User: The target is a response regulatory domain-containing protein from Desulfovibrionaceae: MDILIVTSRPEHWAPVLPVMEGRGASVRQAGSLEQGMELVRQQAPALAVLDLGLEPEELRKAVIDILMVNAMIHTAAVSPMTAAEFHDKMEGLGMLMSLPVDFSVQDVEKMMTALEGLAG

The starting design is a 74-residue minibinder: GISAWQLRYLLERLPVALRVAAIKVTEAVMERHGIRSRSGISRAIRREIQRALAPERPRIRREYRRAVRRAARQ

Here is the predicted structure of the unmutated complex.
Amino acid sequence: MDILIVTSRPEHWAPVLPVMEGRGASVRQAGSLEQGMELVRQQAPALAVLDLGLEPEELRKAVIDILMVNAMIHTAAVSPMTAAEFHDKMEGLGMLMSLPVDFSVQDVEKMMTALEGLAG
Amino acid sequence: GISAWQLRYLLERLPVALRVAAIKVTEAVMERHGIRSRSGISRAIRREIQRALAPERPRIRREYRRAVRRAARQ
Repeated sequence: MDILIVTSRPEHWAPVLPVMEGRGASVRQAGSLEQGMELVRQQAPALAVLDLGLEPEELRKAVIDILMVNAMIHTAAVSPMTAAEFHDKMEGLGMLMSLPVDFSVQDVEKMMTALEGLAG
Repeated sequence: GISAWQLRYLLERLPVALRVAAIKVTEAVMERHGIRSRSGISRAIRREIQRALAPERPRIRREYRRAVRRAARQ
């Protein structure tokens, strides 16, 4: 299961990578949106996670750009917004979930469980 | 069984996938005819778009129905 993490803070993901890989994930990382889009175009991931501190409008555009490459890609984002606020601001994009800025291993495990339940 | 959350998610994803498909087909047809804006789309070209999109809609709907069925199995 191919997961792309687009993050400006790879050190925050380092502790969870073994957990994701132990559950069968092949994890690719990108340090910028441009690099992330290059990787999406090379091989569409099952899930793209955006952790770039984007303002809501910028995040919406990034998600739309991913979906225009392949609409079957699931998307998630790290966000300081509450779940309700995130749902409201990201309405119409069909995003899987948000993760809190200080996400835990448990948050990542919930994301993996959700993705596993959807994958064929 | 499928959770309320999974069902809601899949139902929200289907219209997004259909919208993206319509945009992609429209842009491909426009590019083929050298049309730079939607105001240049004639009735004939609109029919071509609909013919190209016609097989995509049921294919996408079937894929989402399969996903709902998979999620509904324990």

Where do they meet?

Model: The binder's first helix covers a largely nonpolar surface around target H74. Binder W5, Y9 and L10 lie against a patch formed by target L96, A114 and L118, while binder Y9 and R13 hydrogen-bond to H74. Binder V16 meets target L93, and binder V20, I23 and K24 gather around target M68. From the second helix, binder E63 and Y64 touch target M72. All structures and outcomes here are computed, with no experimental measurement behind them.

User: True or false: with W5Y/Q6K/E12Y/V16Y, the binder no longer binds as well as the starting design.

Model: True, predicted binding is far worse, so the start remains the running best. Binder W5 rested on target L96 and A114, and binder V16 on target L93, while Q6 and E12 offered little contact. The variant has no reliable placement. Shrinking the tryptophan or enlarging the valine could spoil the fit, but this round cannot separate the replacements.

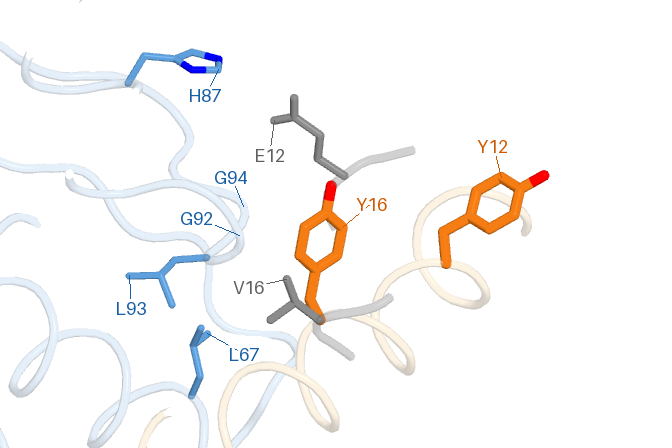
Binder V16Y and E12Y, with old side chains gray and new ones orange, near target L67, H87 and L93 in blue. Dashes in these pictures mark polar contacts in a single prediction; the discussion ignores those that don't recur across predictions.

User: Can E12N be regarded as beneficial for engaging the target?

Model: Yes, it is predicted to be beneficial, and it enters the running best. Neither glutamate nor asparagine at this first-helix position keeps a steady hold on the target, so the contacts do not explain the gain.

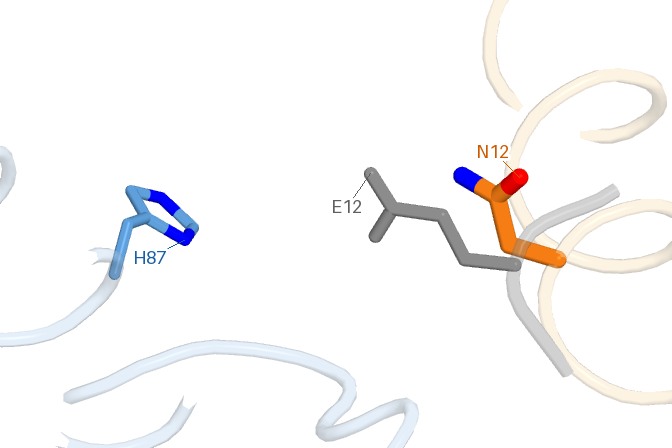
Binder E12N near target H87.

User: Assess whether Q74M damages binding.

Model: It doesn't; modelled binding is about the same, and the replacement is not kept. Binder Q74, at the chain's end, hydrogen-bonded to the backbone of target A119, whereas methionine only grazes target G117 and G120. That bond appears dispensable.

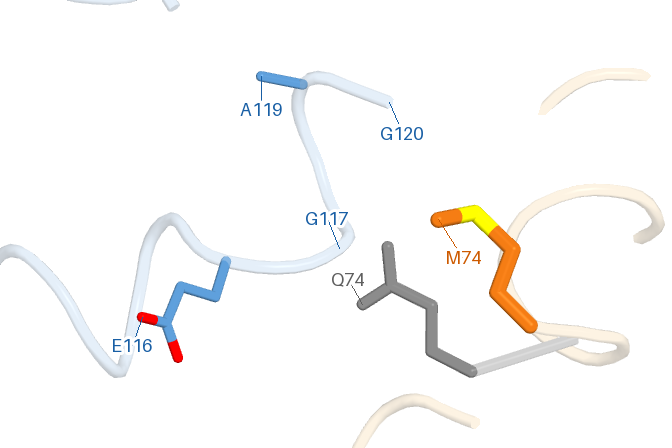
Binder Q74M near target G117, A119 and G120.

User: Describe the binding consequence of V16A.

Model: Decline, and a large one in the prediction, so V16 stays. This first-helix valine sat against target L93, and with alanine the binder finds no convincing position. Valine's two extra carbons probably supply nonpolar contact that alanine is too short to make.

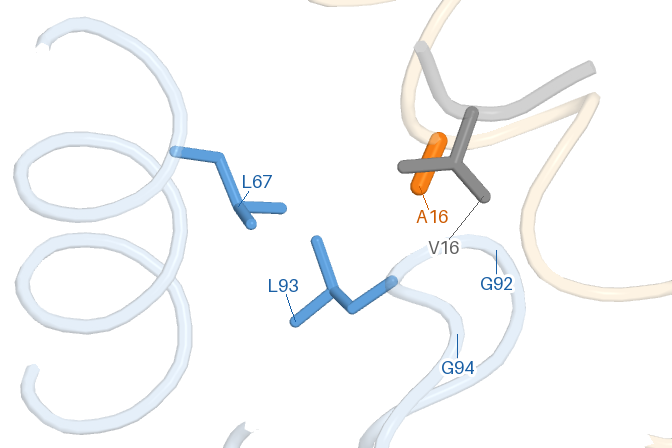
Binder V16A near target L67 and L93.

User: True or false: Q6N/L10F/R13V/Q74L binds less well than the running best.

Model: True, it is expected to bind far less well and is dropped. Binder R13 hydrogen-bonded to target H74 and the backbone of target A71 and I73. Binder L10 touched target L118, and binder Q6 and Q74 bonded to the target backbone. No dependable pose remains. Valine cannot make arginine's side-chain bonds, a plausible cause, though the other replacements may contribute.

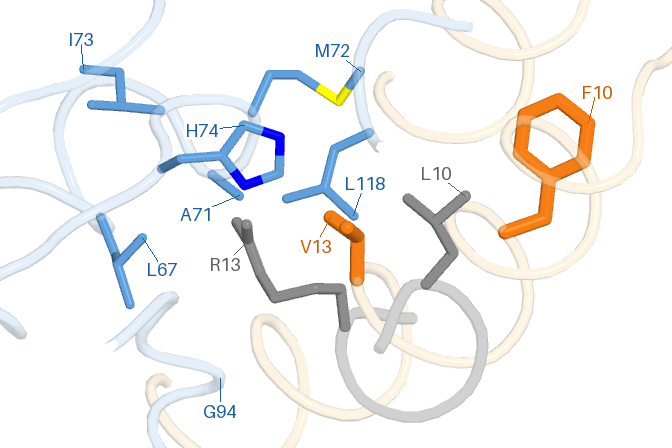
Binder R13V and L10F near target A71, I73, H74 and L118.

User: Can R13E/K24M/E27D/A71Q be considered beneficial?

Model: No, it is predicted to be highly detrimental, and the running best stands. Besides R13's network, the set alters binder K24, which lay against target M68 and bonded to its backbone, and two marginal contacts. The variant cannot be placed with confidence. Backbone carbonyls need hydrogen-bond donors, which glutamate and methionine side chains lack, but no single replacement can be blamed.

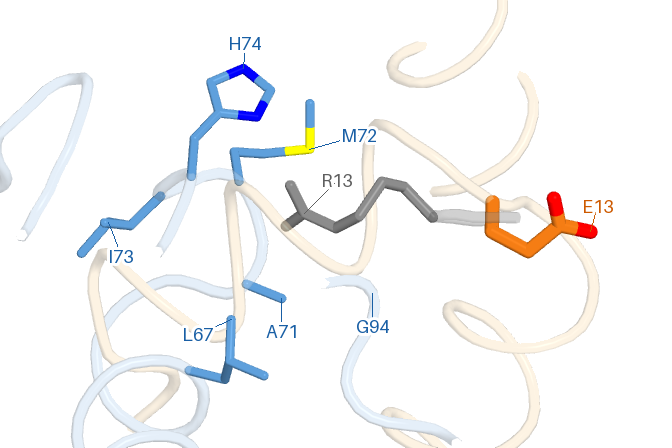
Binder R13E, overlaid on the earlier pose, near target A71, I73 and H74.

User: Assess whether Y9L harms binding.

Model: It does; computed binding suffers greatly, so Y9 stays. The binder's tyrosine hydrogen-bonded to target H74 and nestled against target H74, L96 and L118. Leucine leaves the pose unresolved, suggesting that nonpolar bulk alone cannot stand in for the ring and its hydroxyl.

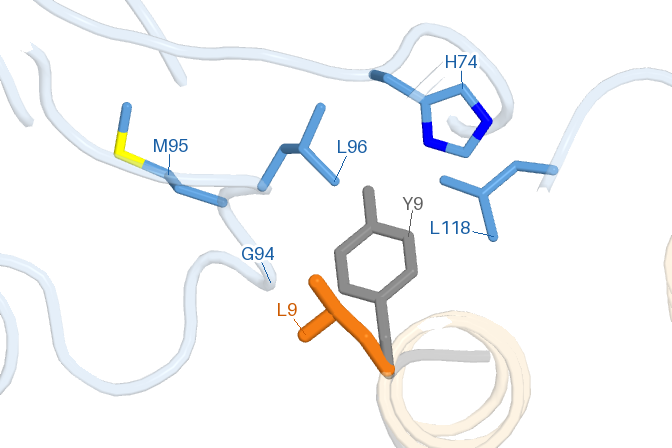
Binder Y9L, overlaid on the earlier pose, near target H74, L96 and L118.

User: What does A67R do to binding?

Model: Improvement, as modelled, and it joins E12N in the running best. Alanine on the second helix had no lasting contact, whereas arginine reaches target M72, probably using its long aliphatic stem against the methionine. Binder I2 also gains contact with target G117.

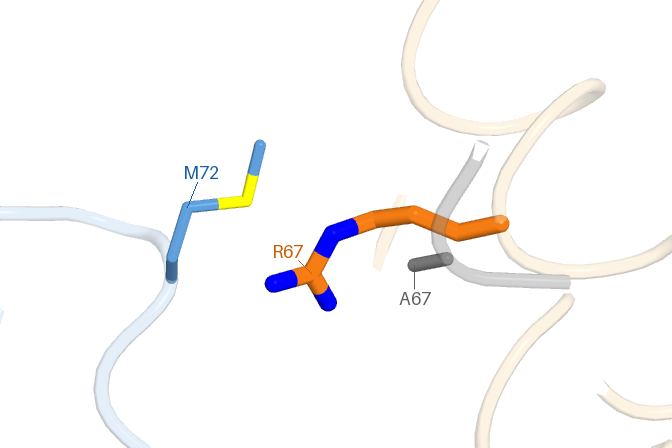
Binder A67R near target M72.

User: True or false: with Y9K, the binder falls short of the running best.

Model: True, predicted binding is far weaker, and Y9 is retained. Lysine still touches target L118 and bonds to the backbone of target A119, but gives up target H74 and L96. Binder W5 also loses target L96, and binder Q6 loses target A114 and L118. New contacts from binder R13 and I23 apparently cannot compensate.

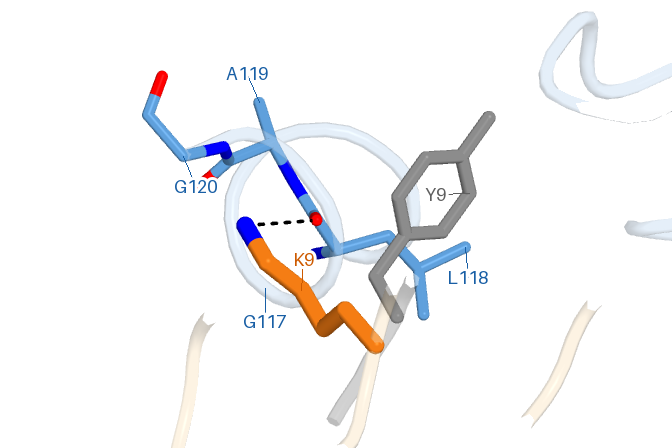
Binder Y9K near target L118 and A119, with the old binder overlaid on the new pose.

User: Does Q6V/Y9L/R13F/Y64F benefit engagement of the target?

Model: No, it is strongly detrimental in the prediction and is discarded. It removes the side chains through which binder Y9 and R13 bonded to target H74, and alters binder Q6 beside target L118 and binder Y64 beside target M72. No clear binding arrangement emerges. Y9L was very damaging alone, so it may be enough to explain this.

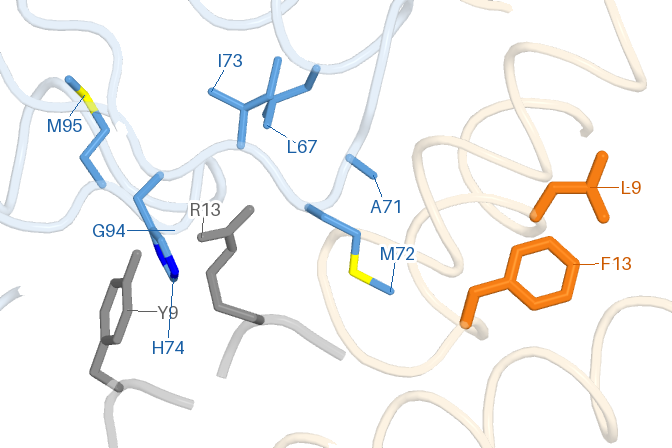
Binder R13F and Y9L, overlaid on the earlier pose, near target A71, H74 and G94.

User: Assess whether I23L damages binding.

Model: It doesn't; predicted binding improves, and I23L is carried forward. Both side chains lean on target M68 from the first helix. Leucine may fit better or favor the helix more, but the unchanged contact leaves the reason open.

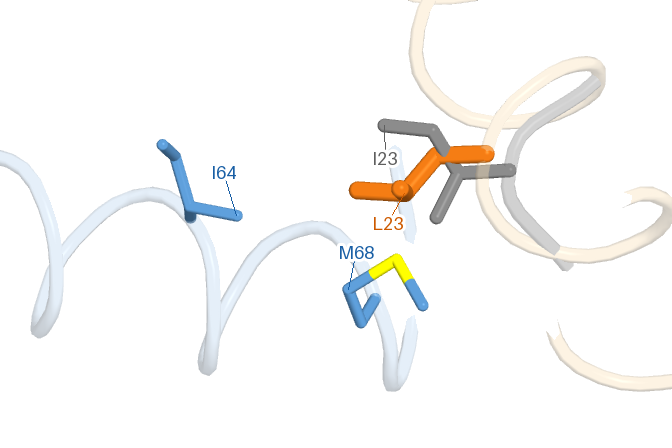
Binder I23L near target I64 and M68.

User: Give the binding consequence of S42T.

Model: None, to judge by the prediction, so S42 stays. This binder loop position makes no persistent target contact with either side chain.

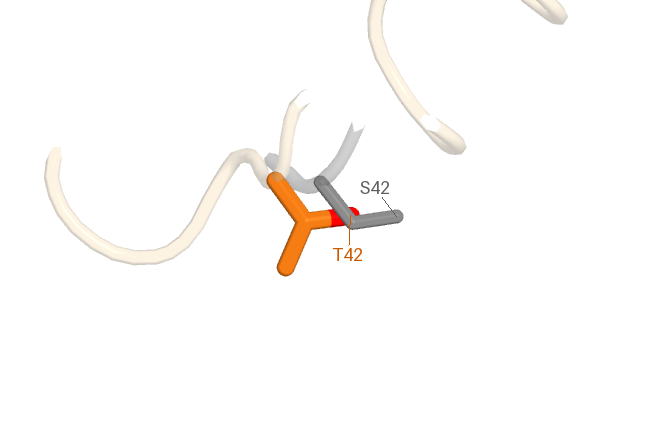
Binder S42T, with no target residue close enough to draw.

User: True or false: A71V leaves the binder binding less well than the running best.

Model: True, it is modelled to bind less well and is set aside. On the binder's second helix, alanine and valine both merely brush target G117. Binder I2 moves from target G117 to T113, which may reflect an unfavorable adjustment but does not clearly explain the loss.

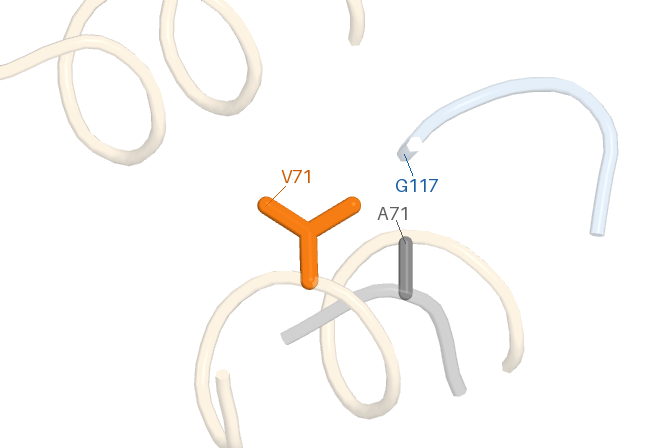
Binder A71V near target G117.

User: Can Y9M be regarded as beneficial?

Model: No, computed binding is far worse, and the running best keeps Y9. The binder shifts, with methionine meeting target M72 instead of H74, L96 and L118. Binder R13 and V16 gain contacts, but binder W5 leaves target L96 and A114. Taken with leucine and lysine, this suggests that tyrosine holds the helix in register.

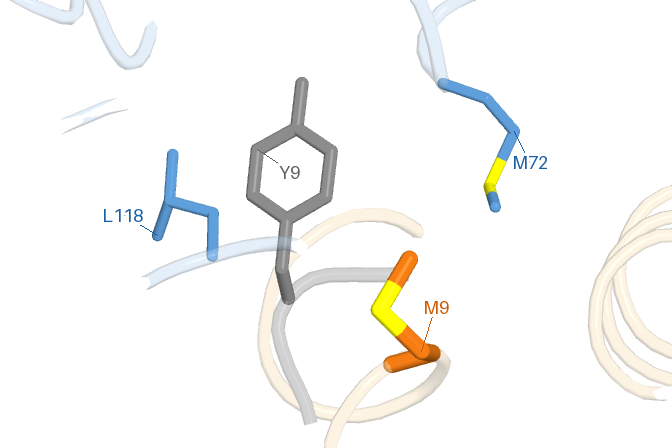
Binder Y9M near target M72 and L118, with the old binder overlaid on the new pose.

User: Assess whether L18K/L23T/V68I/A71V damages binding.

Model: It doesn't; expected binding improves, and all four enter the running best. Binder T23 keeps the contact with target M68, while binder positions 18 and 68 have no steady partner before or after. Binder V71 and W5 now reach target L118, binder Q6 moves its backbone bond from target A114 to G117, and binder I2 leaves G117. Fuller coverage of L118 may help, but A71V alone was harmful, so the credit belongs to the combination.

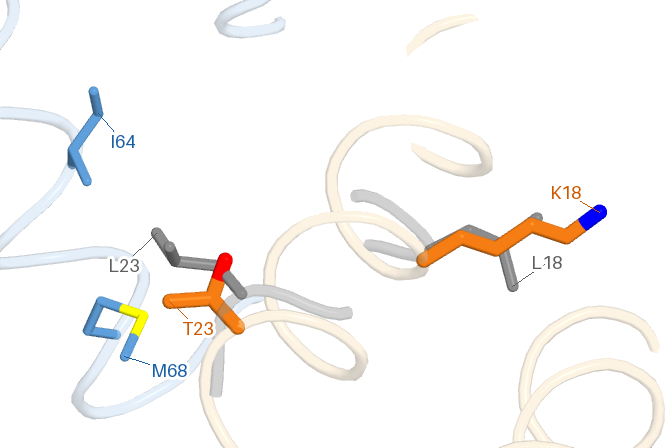
Binder L23T and L18K, shown with target I64 and M68.

User: Describe the binding consequence of A4D.

Model: None is predicted, and A4 stays. Neither residue at this first-helix position steadily engages the target, which probably explains why the added charge is tolerated.

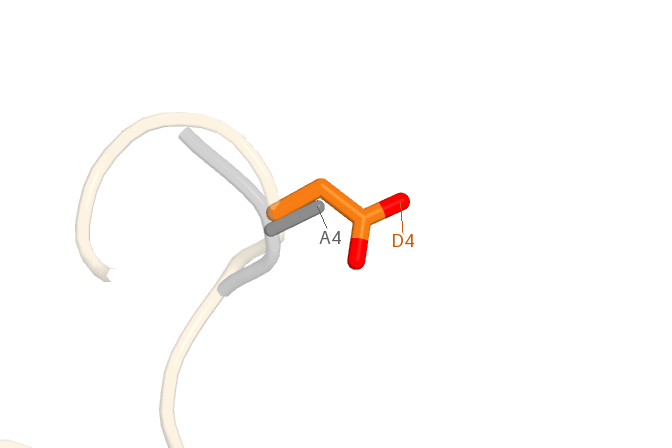
Binder A4D, with no target residue near enough to show.

User: Which design comes out best overall?

Model: The one carrying E12N/L18K/I23T/A67R/V68I/A71V, which has a confidently modelled interface and is predicted to bind far better than the start: GISAWQLRYLLNRLPVAKRVAATKVTEAVMERHGIRSRSGISRAIRREIQRALAPERPRIRREYRRRIRRVARQ

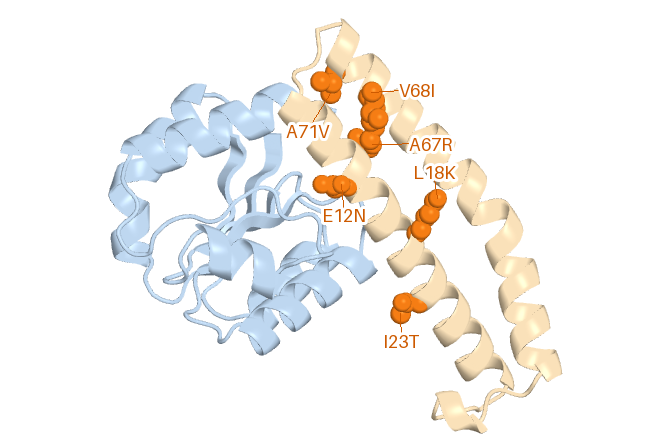
The final complex, with the target pale blue, the binder pale orange and side chains that differ from the start as orange spheres.

User: What does this target want from a binder?

Model: The predictions favor a first helix that combines nonpolar packing with hydrogen bonds around target H74. The clearest preferences are binder Y9, whose ring and hydroxyl suit target H74, L96 and L118, and binder V16 against target L93. Binder R13, a long donor reaching the target backbone, also looks important, although it is only ever replaced alongside other residues.

Around that core, the favored design covers target L118 with binder W5, Q6, L10 and V71, and target M68 with binder V20, T23 and K24. At binder position 23, leucine does better than isoleucine, and threonine works in combination. Target M72 is met by large side chains, binder Y64 and R67. Asparagine is preferred to glutamate at binder position 12, for no evident reason.

The predictions argue against leucine, lysine or methionine at binder position 9, alanine at 16, A71V on its own, and the combinations that remove R13. The single replacements at binder positions 4, 42 and 74 make little difference.